# Mutating a minibinder against the cyclase DnrD

How does a small protein hold a surface that is part grease, part bare backbone and part charge? This site on aklanonic acid methyl ester cyclase DnrD, from Actinomycetes, has all three. An exposed strand edge needs hydrogen-bond partners, a patch of aromatic and aliphatic side chains needs cover from water, and arginines flank the patch.

The target sequence: MSTDNEIAVQRFYEALATGDTSLVDEALAPDWEAVPALRTGPGADGWKKSIEHLRGAFSGLTVTIADVVESGEMVAVRSVGRGIHVGELLGVEGTGREVEFRASDFHQVVDGRIVRTWHLEDYFGIATQIGLEFTRGA

The starting minibinder, 64 residues long: MKRVRATVTYRDLNGEERVEVVDGIVADAISNEDLRDIVLSFLGIDDPDAEFEFEVLGHVEPLR

In silico complex, binder last:
């Protein structure tokens, strides 16, 4: 992995971990695309709004890059976030519970900037930790 | 809290239509988009064309 690719990917997660969203502008290409599209809107502004929401939902938030695999322009990341659930999340007001949320990302990095991110989040894992329940029906 | 029943229709790797039913106890204020994401996550379905619908079966009061 080139040093520039490592820096861009690190900045992506560091922005969430620290709240320093100026790092988003340094990590993302101007035409960056999230797949699926972010509900908070396109581009860097969308990711910044998502960060703001997540940081409002948790106190003591940490984000760990657990695994990284690079091949060519692609950087795959397994990440783990942890925090105390203190604000609205999935319609649930803060429960005071510790929550661990897991994500997998495939970042396409060109010229030291992320141009596209395929994101998969463990929504079910988050949901059960804050008190939602699910079962397969008959 | 509310009790919901979600129905997901998707195509498997062989191109065959599959239907899954999921029951949940979820926040009254949960958005439809969040509910869809959680249900697909629970089922392990990554099909952008998956059909999602649900009905509210009733409401559940929190324990005192």
């Amino acid at each position: 992995m080139s040093t520039d690719n490592e820096i861009a990917v690190q900045r992506f997660y560091e922005a969430l971990a620290t709240g320093d969203t100026s790092l988003v502008d340094e990590a993302l290409a101007p035409d960056w695309e999230a797949v699926p599209a972010l509900r908070t809107g396109p581009g860097a502004d969308g990711w910044k709004k998502s960060i703001e929401h997540l940081r409002g939902a948790f106190s003591g938030l940490t984000v760990t890059i657990a695994d990284v695999v690079e091949s060519g322009e692609m950087v795959a990341v397994r990440s783990v976030g942890r925090g105390i659930h203190v604000g609205e999340l999935l319609g649930v007001e803060g429960t005071g519970r510790e929550v661990e949320f897991r994500a997998s990302d495939f970042h396409q990095v060109v010229d030291g900037r992320i141009v596209r991110t395929w994101h998969l989040e463990d929504y079910f894992g988050i949901a059960t930790q804050i008190g939602l329940e699910f079962t397969r029906g008959a | 809290m509310k009790r919901v029943r979600a129905t997901v229709t998707y195509r498997d790797l062989n191109g065959e239509e599959r239907v899954e039913v999921v029951d949940g106890i979820v926040a009254d204020a949960i958005s439809n988009e969040d509910l869809r994401d959680i249900v697909l996550s629970f089922l392990g379905i990554d099909d952008p064309d998956a059909e999602f619908e649900f009905e509210v079966l009733g409401h559940v009061e929190p324990l005192r």

The binder lays its second strand along target residues E133 to G137, and rests its helix against the target's L90, Y123, F124 and F134. Each trial mutates the best design so far, called the template, and is compared with it. All structures and effects on binding are computed, and none has been tested by experiment.

Every mutation is in the binder. Residues numbered above 64 are the target's, and lower numbers are the binder's, except where R39 is marked as the target's.

Trial 1. Q: Assume V21I is introduced. Is binding predicted to drop?

A: No, it is predicted to stay level. This strand residue lies against the target's G137 and forms a backbone hydrogen bond with it. Isoleucine does the same, and its extra carbon finds no new partner. The template keeps V21.

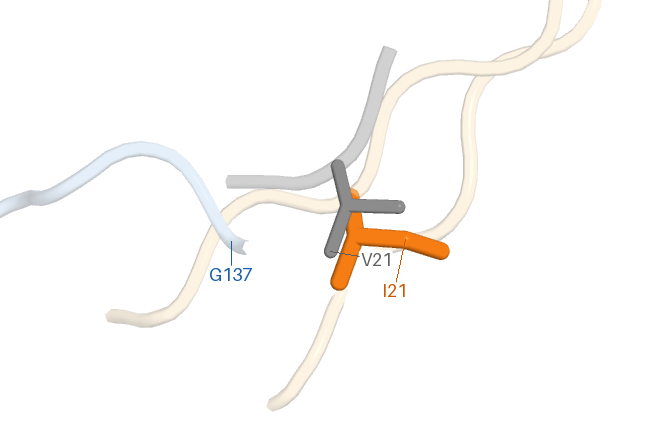
V21I beside target G137, with the old side chain in gray, the new one in orange and the target in blue. In every panel, a dashed line is a polar contact in that particular model; the text counts only contacts that most of the models share.

Trial 2. Q: Does A29D+V39M+F42D do anything to binding?

A: Yes, it sharply weakens predicted binding. In the helix, F42 touches the target's F124, F134, T135 and R136. Aspartate gains a salt bridge and a hydrogen bond to R136 but gives up F134 and T135, and E20 loses its own salt bridge to R136. M39 reaches F134, while loop residue 29 still only grazes G91. Trading a ring for a charge beside hydrophobic residues is a plausible cause, though the three mutations cannot be separated. None is kept.

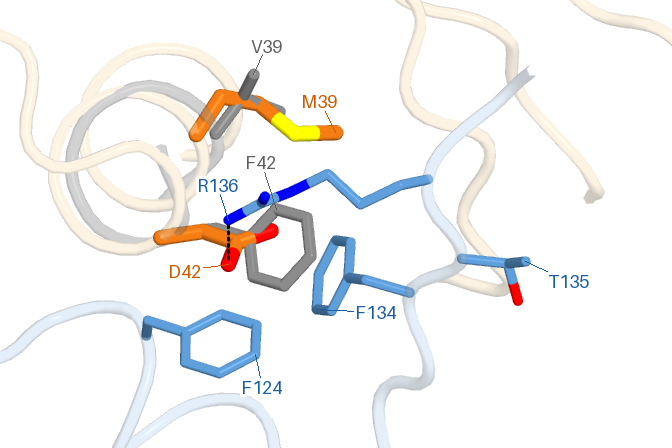
F42D and V39M with target F124, F134, T135 and R136.

Trial 3. Q: Would I38V likely compromise the binder's hold?

A: Unlikely; the hold is predicted to tighten. I38 points from the helix into the target's L90, Y123, A127 and F134. Valine keeps all but Y123. Elsewhere, I30 gains contact with L90 and M1 leaves L132. The smaller hydrophobic side chain may let the helix settle more comfortably. I38V joins the template.

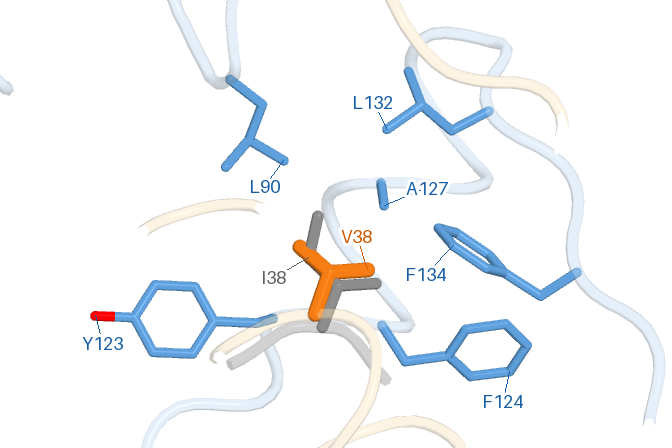
I38V among target L90, Y123, F124, A127, L132 and F134.

Trial 4. Q: Suppose we make D23S. Is binding predicted to drop?

A: Yes, it is. This strand position forms a backbone hydrogen bond with the target's T135 as either aspartate or serine, so the contacts do not explain the loss. D23 stays.

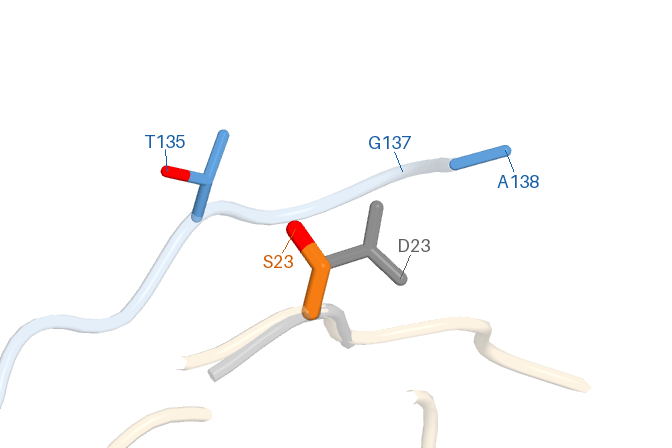
D23S near target T135, G137 and A138.

Trial 5. Q: Does V26I change binding at all?

A: Yes, the model has it weakening. From the second strand, V26 touches both L132 and F134 on the target, whereas isoleucine touches only F134. The longer branch probably fits less well between them. The template keeps valine.

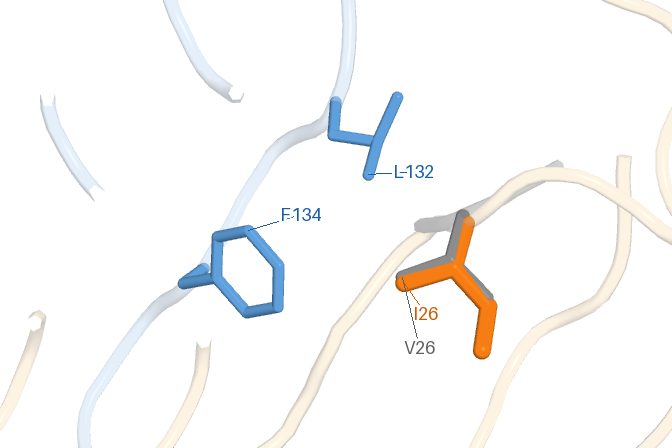
V26I with target L132 and F134.

Trial 6. Q: Is F42Y likely to compromise the hold?

A: Yes, a looser hold is predicted. Tyrosine retains the contacts with F124, F134, T135 and R136, and even adds a hydrogen bond to the R136 backbone. That bond may not repay the cost of taking a hydroxyl out of water, although the contacts alone show no defect. F42 stays.

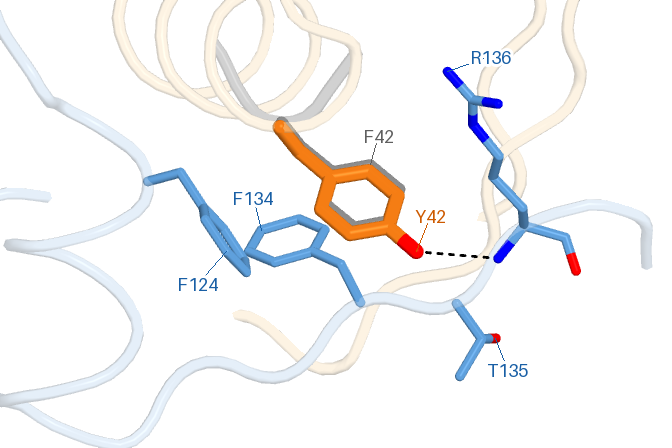
F42Y against target F124, F134, T135 and R136.

Trial 7. Q: Assume E33P is introduced. Is binding predicted to fall?

A: No, it is predicted to hold steady. E33 sits at the start of the helix, where proline is often tolerated, and leans on the target's R39 without a salt bridge. Proline keeps that contact and adds a hydrogen bond through its backbone, for no clear gain. The template is unchanged.

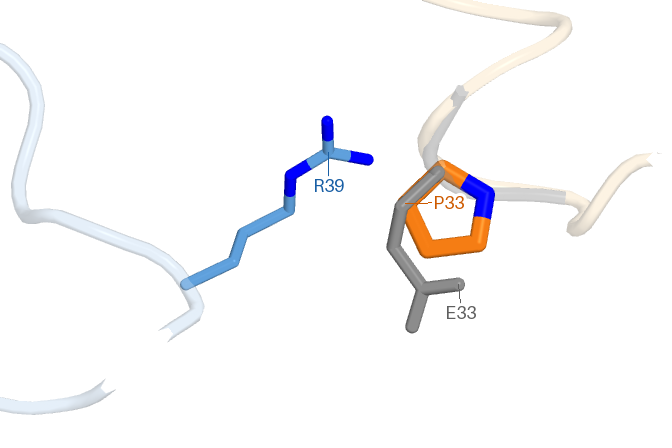
E33P next to target R39.

Trial 8. Q: Does V21I+G24S+D37I+V39T do anything to binding?

A: Yes, it strengthens predicted binding. In the helix, D37 has a salt bridge to the target's R39 and touches Y123. Isoleucine gives up the charge and lies against both, which may suit the aromatic ring and the arginine's hydrocarbon stem. On the strand, S24 meets F134, which glycine only brushed, while V22 loses that contact. I21 and T39 behave much like the valines they replace. V21I was neutral alone, so the gain probably involves the others, and all four enter the template.

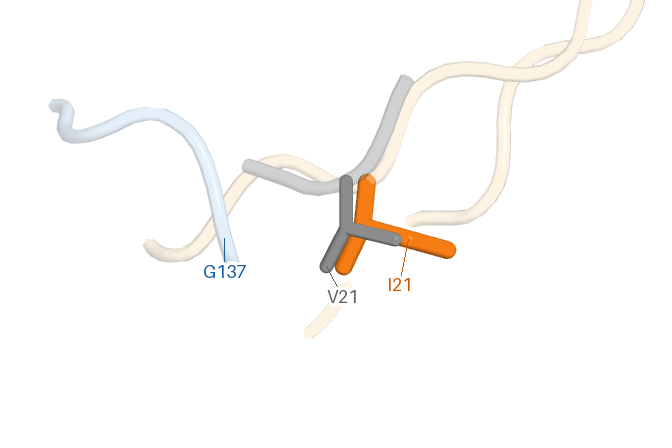
V21I beside target G137.

Trial 9. Q: Would I21V+D34L+V38T+F42I likely compromise the hold?

A: Yes, severely, according to the prediction. The model no longer places the binder reliably, so there are no new contacts to read. I21V restores an earlier residue, but D34L removes a salt bridge to the target's R39, V38T puts a hydroxyl into the hydrophobic patch, and F42I removes the ring beside F124 and F134. Any of these could contribute, and the set is dropped.

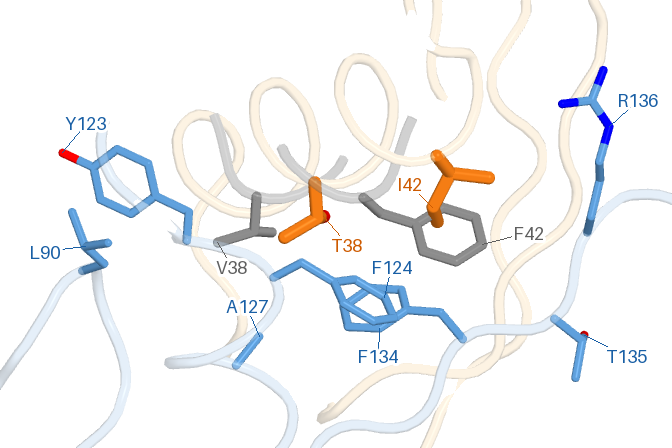
F42I and V38T with target L90, Y123, F124, A127, F134, T135 and R136.

Trial 10. Q: Suppose we make E20D+D23L+I37E+L43Y. Is binding predicted to drop?

A: Yes, steeply, and again no trustworthy bound structure emerges. In the template, E20 pairs with the target's R136, L43 rests against that arginine, D23 bonds to the T135 backbone, and I37 covers Y123 and the target's R39. Shortening one of R136's partners while enlarging the other may disturb that corner, but blame cannot be assigned. The template stands.

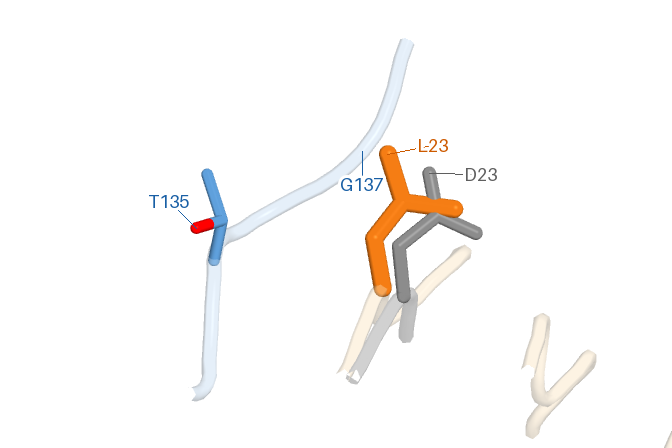
D23L near target T135 and G137.

Trial 11. Q: Does I25V+T39R+S41Q affect binding at all?

A: Yes, it is predicted to weaken it greatly. I25 touches the target's E133 and bonds to its backbone, whereas valine loses the bond and hardly reaches it. The binder's new R39 brings a charge against F134. In the helix, Q41 keeps serine's hydrogen bonds to the Y123 and F124 backbone and adds E121. Contacts from V26 to L132, A27 to V92 and D34 to L90 vanish, although others form. A frayed strand pairing could explain the loss, but no mutation is isolated and none is kept.

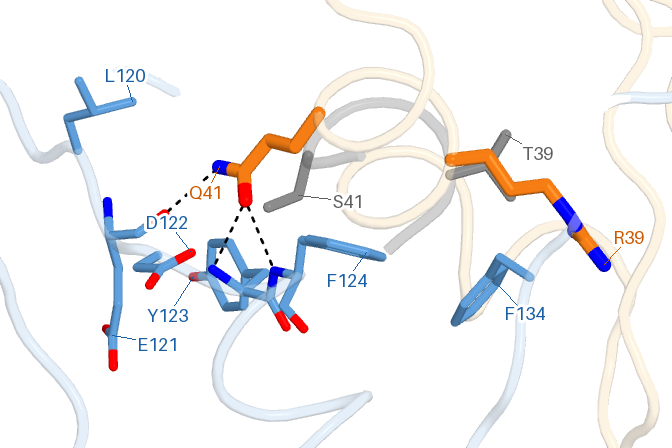
S41Q and T39R with target L120, E121, D122, Y123, F124 and F134.

Trial 12. Q: Is E20W+A29G+F42Y likely to compromise the hold?

A: Yes, the computed hold is weaker. W20 lies against the target's R136 but cannot replace glutamate's salt bridge. Y42 again bonds to the R136 backbone, this time without nestling against that residue, and position 29 remains at the fringe of G91. F42Y was already unfavorable alone, so the other two need not be at fault. All three are dropped.

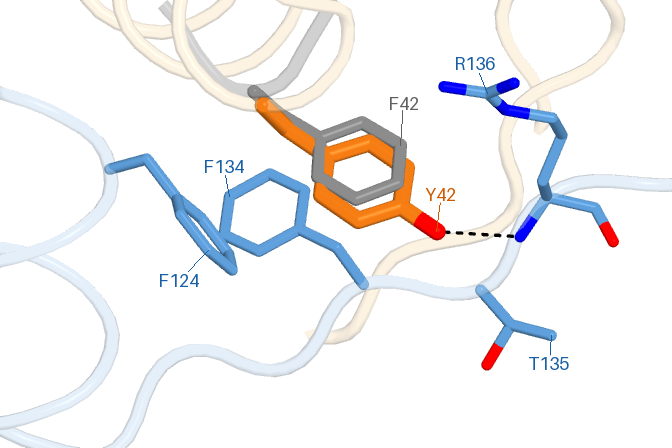
F42Y with target F124, F134, T135 and R136.

Trial 13. Q: Assume D23S+A27M+I30M+F42H is introduced. Is binding predicted to drop?

A: Yes, by a wide margin. H42, smaller and more polar than phenylalanine, loses the target's T135. In the loop, M27 keeps V92 but loses G91, and M30 moves from L90 to L132. S23, unfavorable alone, keeps its backbone bond and now touches A138. Several small misfits may add up here. The template is unchanged.

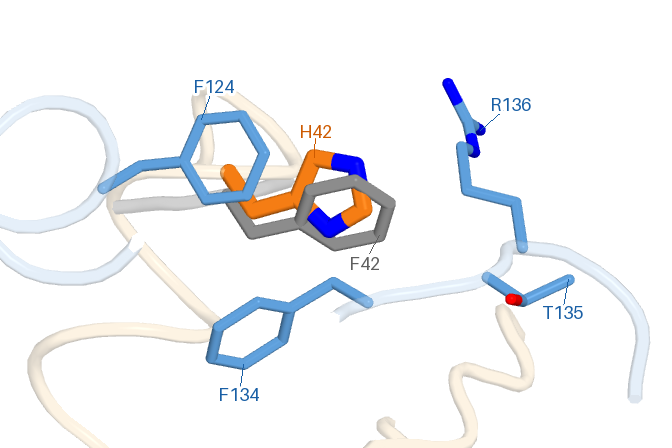
F42H against target F124, F134, T135 and R136.

Trial 14. Q: Does S41Q+E55K+P62G do anything to binding?

A: Yes, predicted binding strengthens. Glutamine's longer reach again adds the target's E121 backbone to the hydrogen bonds with Y123 and F124. It gives up serine's close packing with F124, which V38 now touches. Neither 55, in the third strand, nor 62, in the tail, has a steady target contact before or after. However, L63 now reaches V92 and G131, perhaps because glycine frees the tail. Q41 also appeared in the much poorer trial 11, so it cannot take the credit alone. All three join the template.

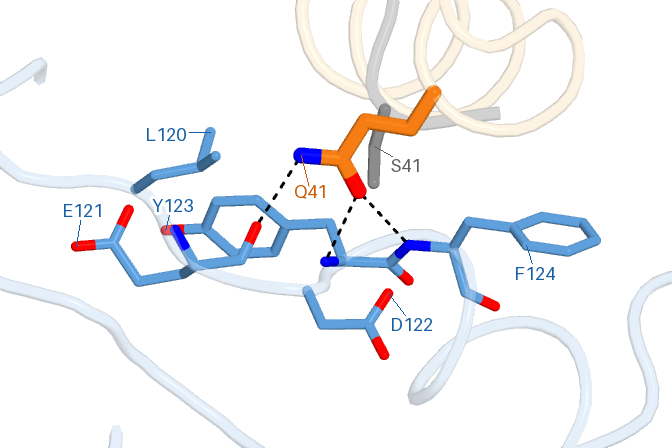
S41Q beside target L120, E121, D122, Y123 and F124.

Trial 15. Q: Would D34W likely compromise the hold?

A: Unlikely; the modeled hold stays about the same. D34, in the helix, touches the target's L90 and forms a salt bridge with the target's R39. Tryptophan loses the bridge but spreads across that arginine, L90 and Y123. The extra packing seems to offset the lost charge pair. D34 stays.

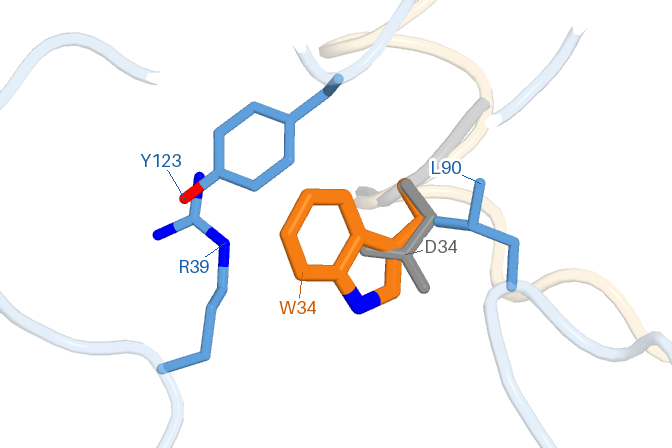
D34W with target R39, L90 and Y123.

Trial 16. Q: Suppose we make D34E. Is binding predicted to drop?

A: No, it is predicted to stay level. Glutamate preserves the L90 contact and the salt bridge to the target's R39, though it sits close to the similarly charged E88. L63 also slips off V92. The longer acid offers no evident advantage and is not kept.

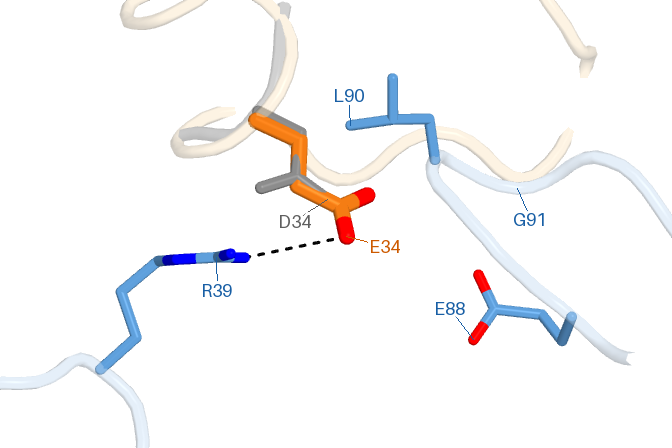
D34E near target R39, E88, L90 and G91.

Trial 17. Q: Does A27L+E33Q+D34E change binding at all?

A: Yes, predicted binding falls sharply, and the model cannot settle on a bound arrangement. In the template, A27 fits against the target's G91 and V92, while E33 and D34 meet the target's R39. D34E was neutral alone, and position 33 earlier tolerated losing its charge. That makes crowding by L27 a reasonable but unproven suspect. None is kept.

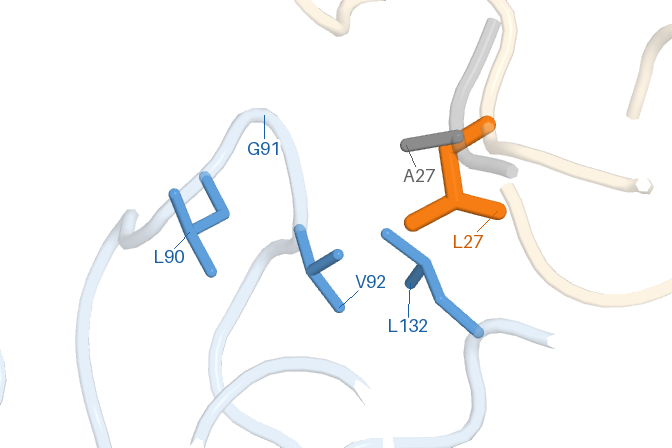
A27L with target L90, G91, V92 and L132.

The best design overall is the template from trial 14, carrying V21I+G24S+D37I+I38V+V39T+S41Q+E55K+P62G. It is predicted to bind far better than the start, and its interface is modeled with confidence.

Its sequence: MKRVRATVTYRDLNGEERVEIVDSIVADAISNEDLRIVTLQFLGIDDPDAEFEFKVLGHVEGLR

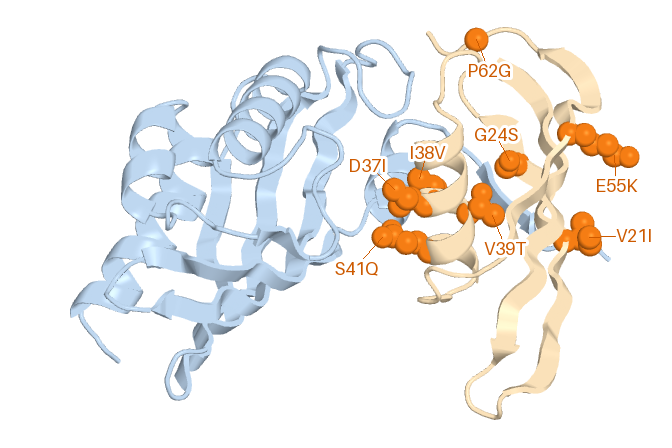
The final complex, with the target in pale blue, the binder in pale orange and side chains that differ from the start as orange spheres.

So what does this target want? The predictions favor a binder strand whose positions 21, 23 and 25 pair with the backbone of G137, T135 and E133. Valine or isoleucine serves at 21, aspartate beats serine at 23, and the best design retains isoleucine at 25.

Over the hydrophobic patch, they favor a close, nonpolar fit, with valine rather than isoleucine at 26 and 38, and phenylalanine at 42. Every design that replaces F42 fares worse, though only tyrosine is tried alone. Isoleucine at 37, glutamine at 41 reaching the target backbone, and L63 against V92 belong to the best design, but their support comes only from combined mutations.

The rim looks more forgiving. E20 pairs with R136 in the best design, position 33 accepts proline, and position 34 accepts either acid or a tryptophan against the target's R39. The predictions argue against adding polar groups at 42 or bulk at 26 and 38, and more tentatively against enlarging A27. An extra hydrogen bond or salt bridge is not enough to favor a mutation here.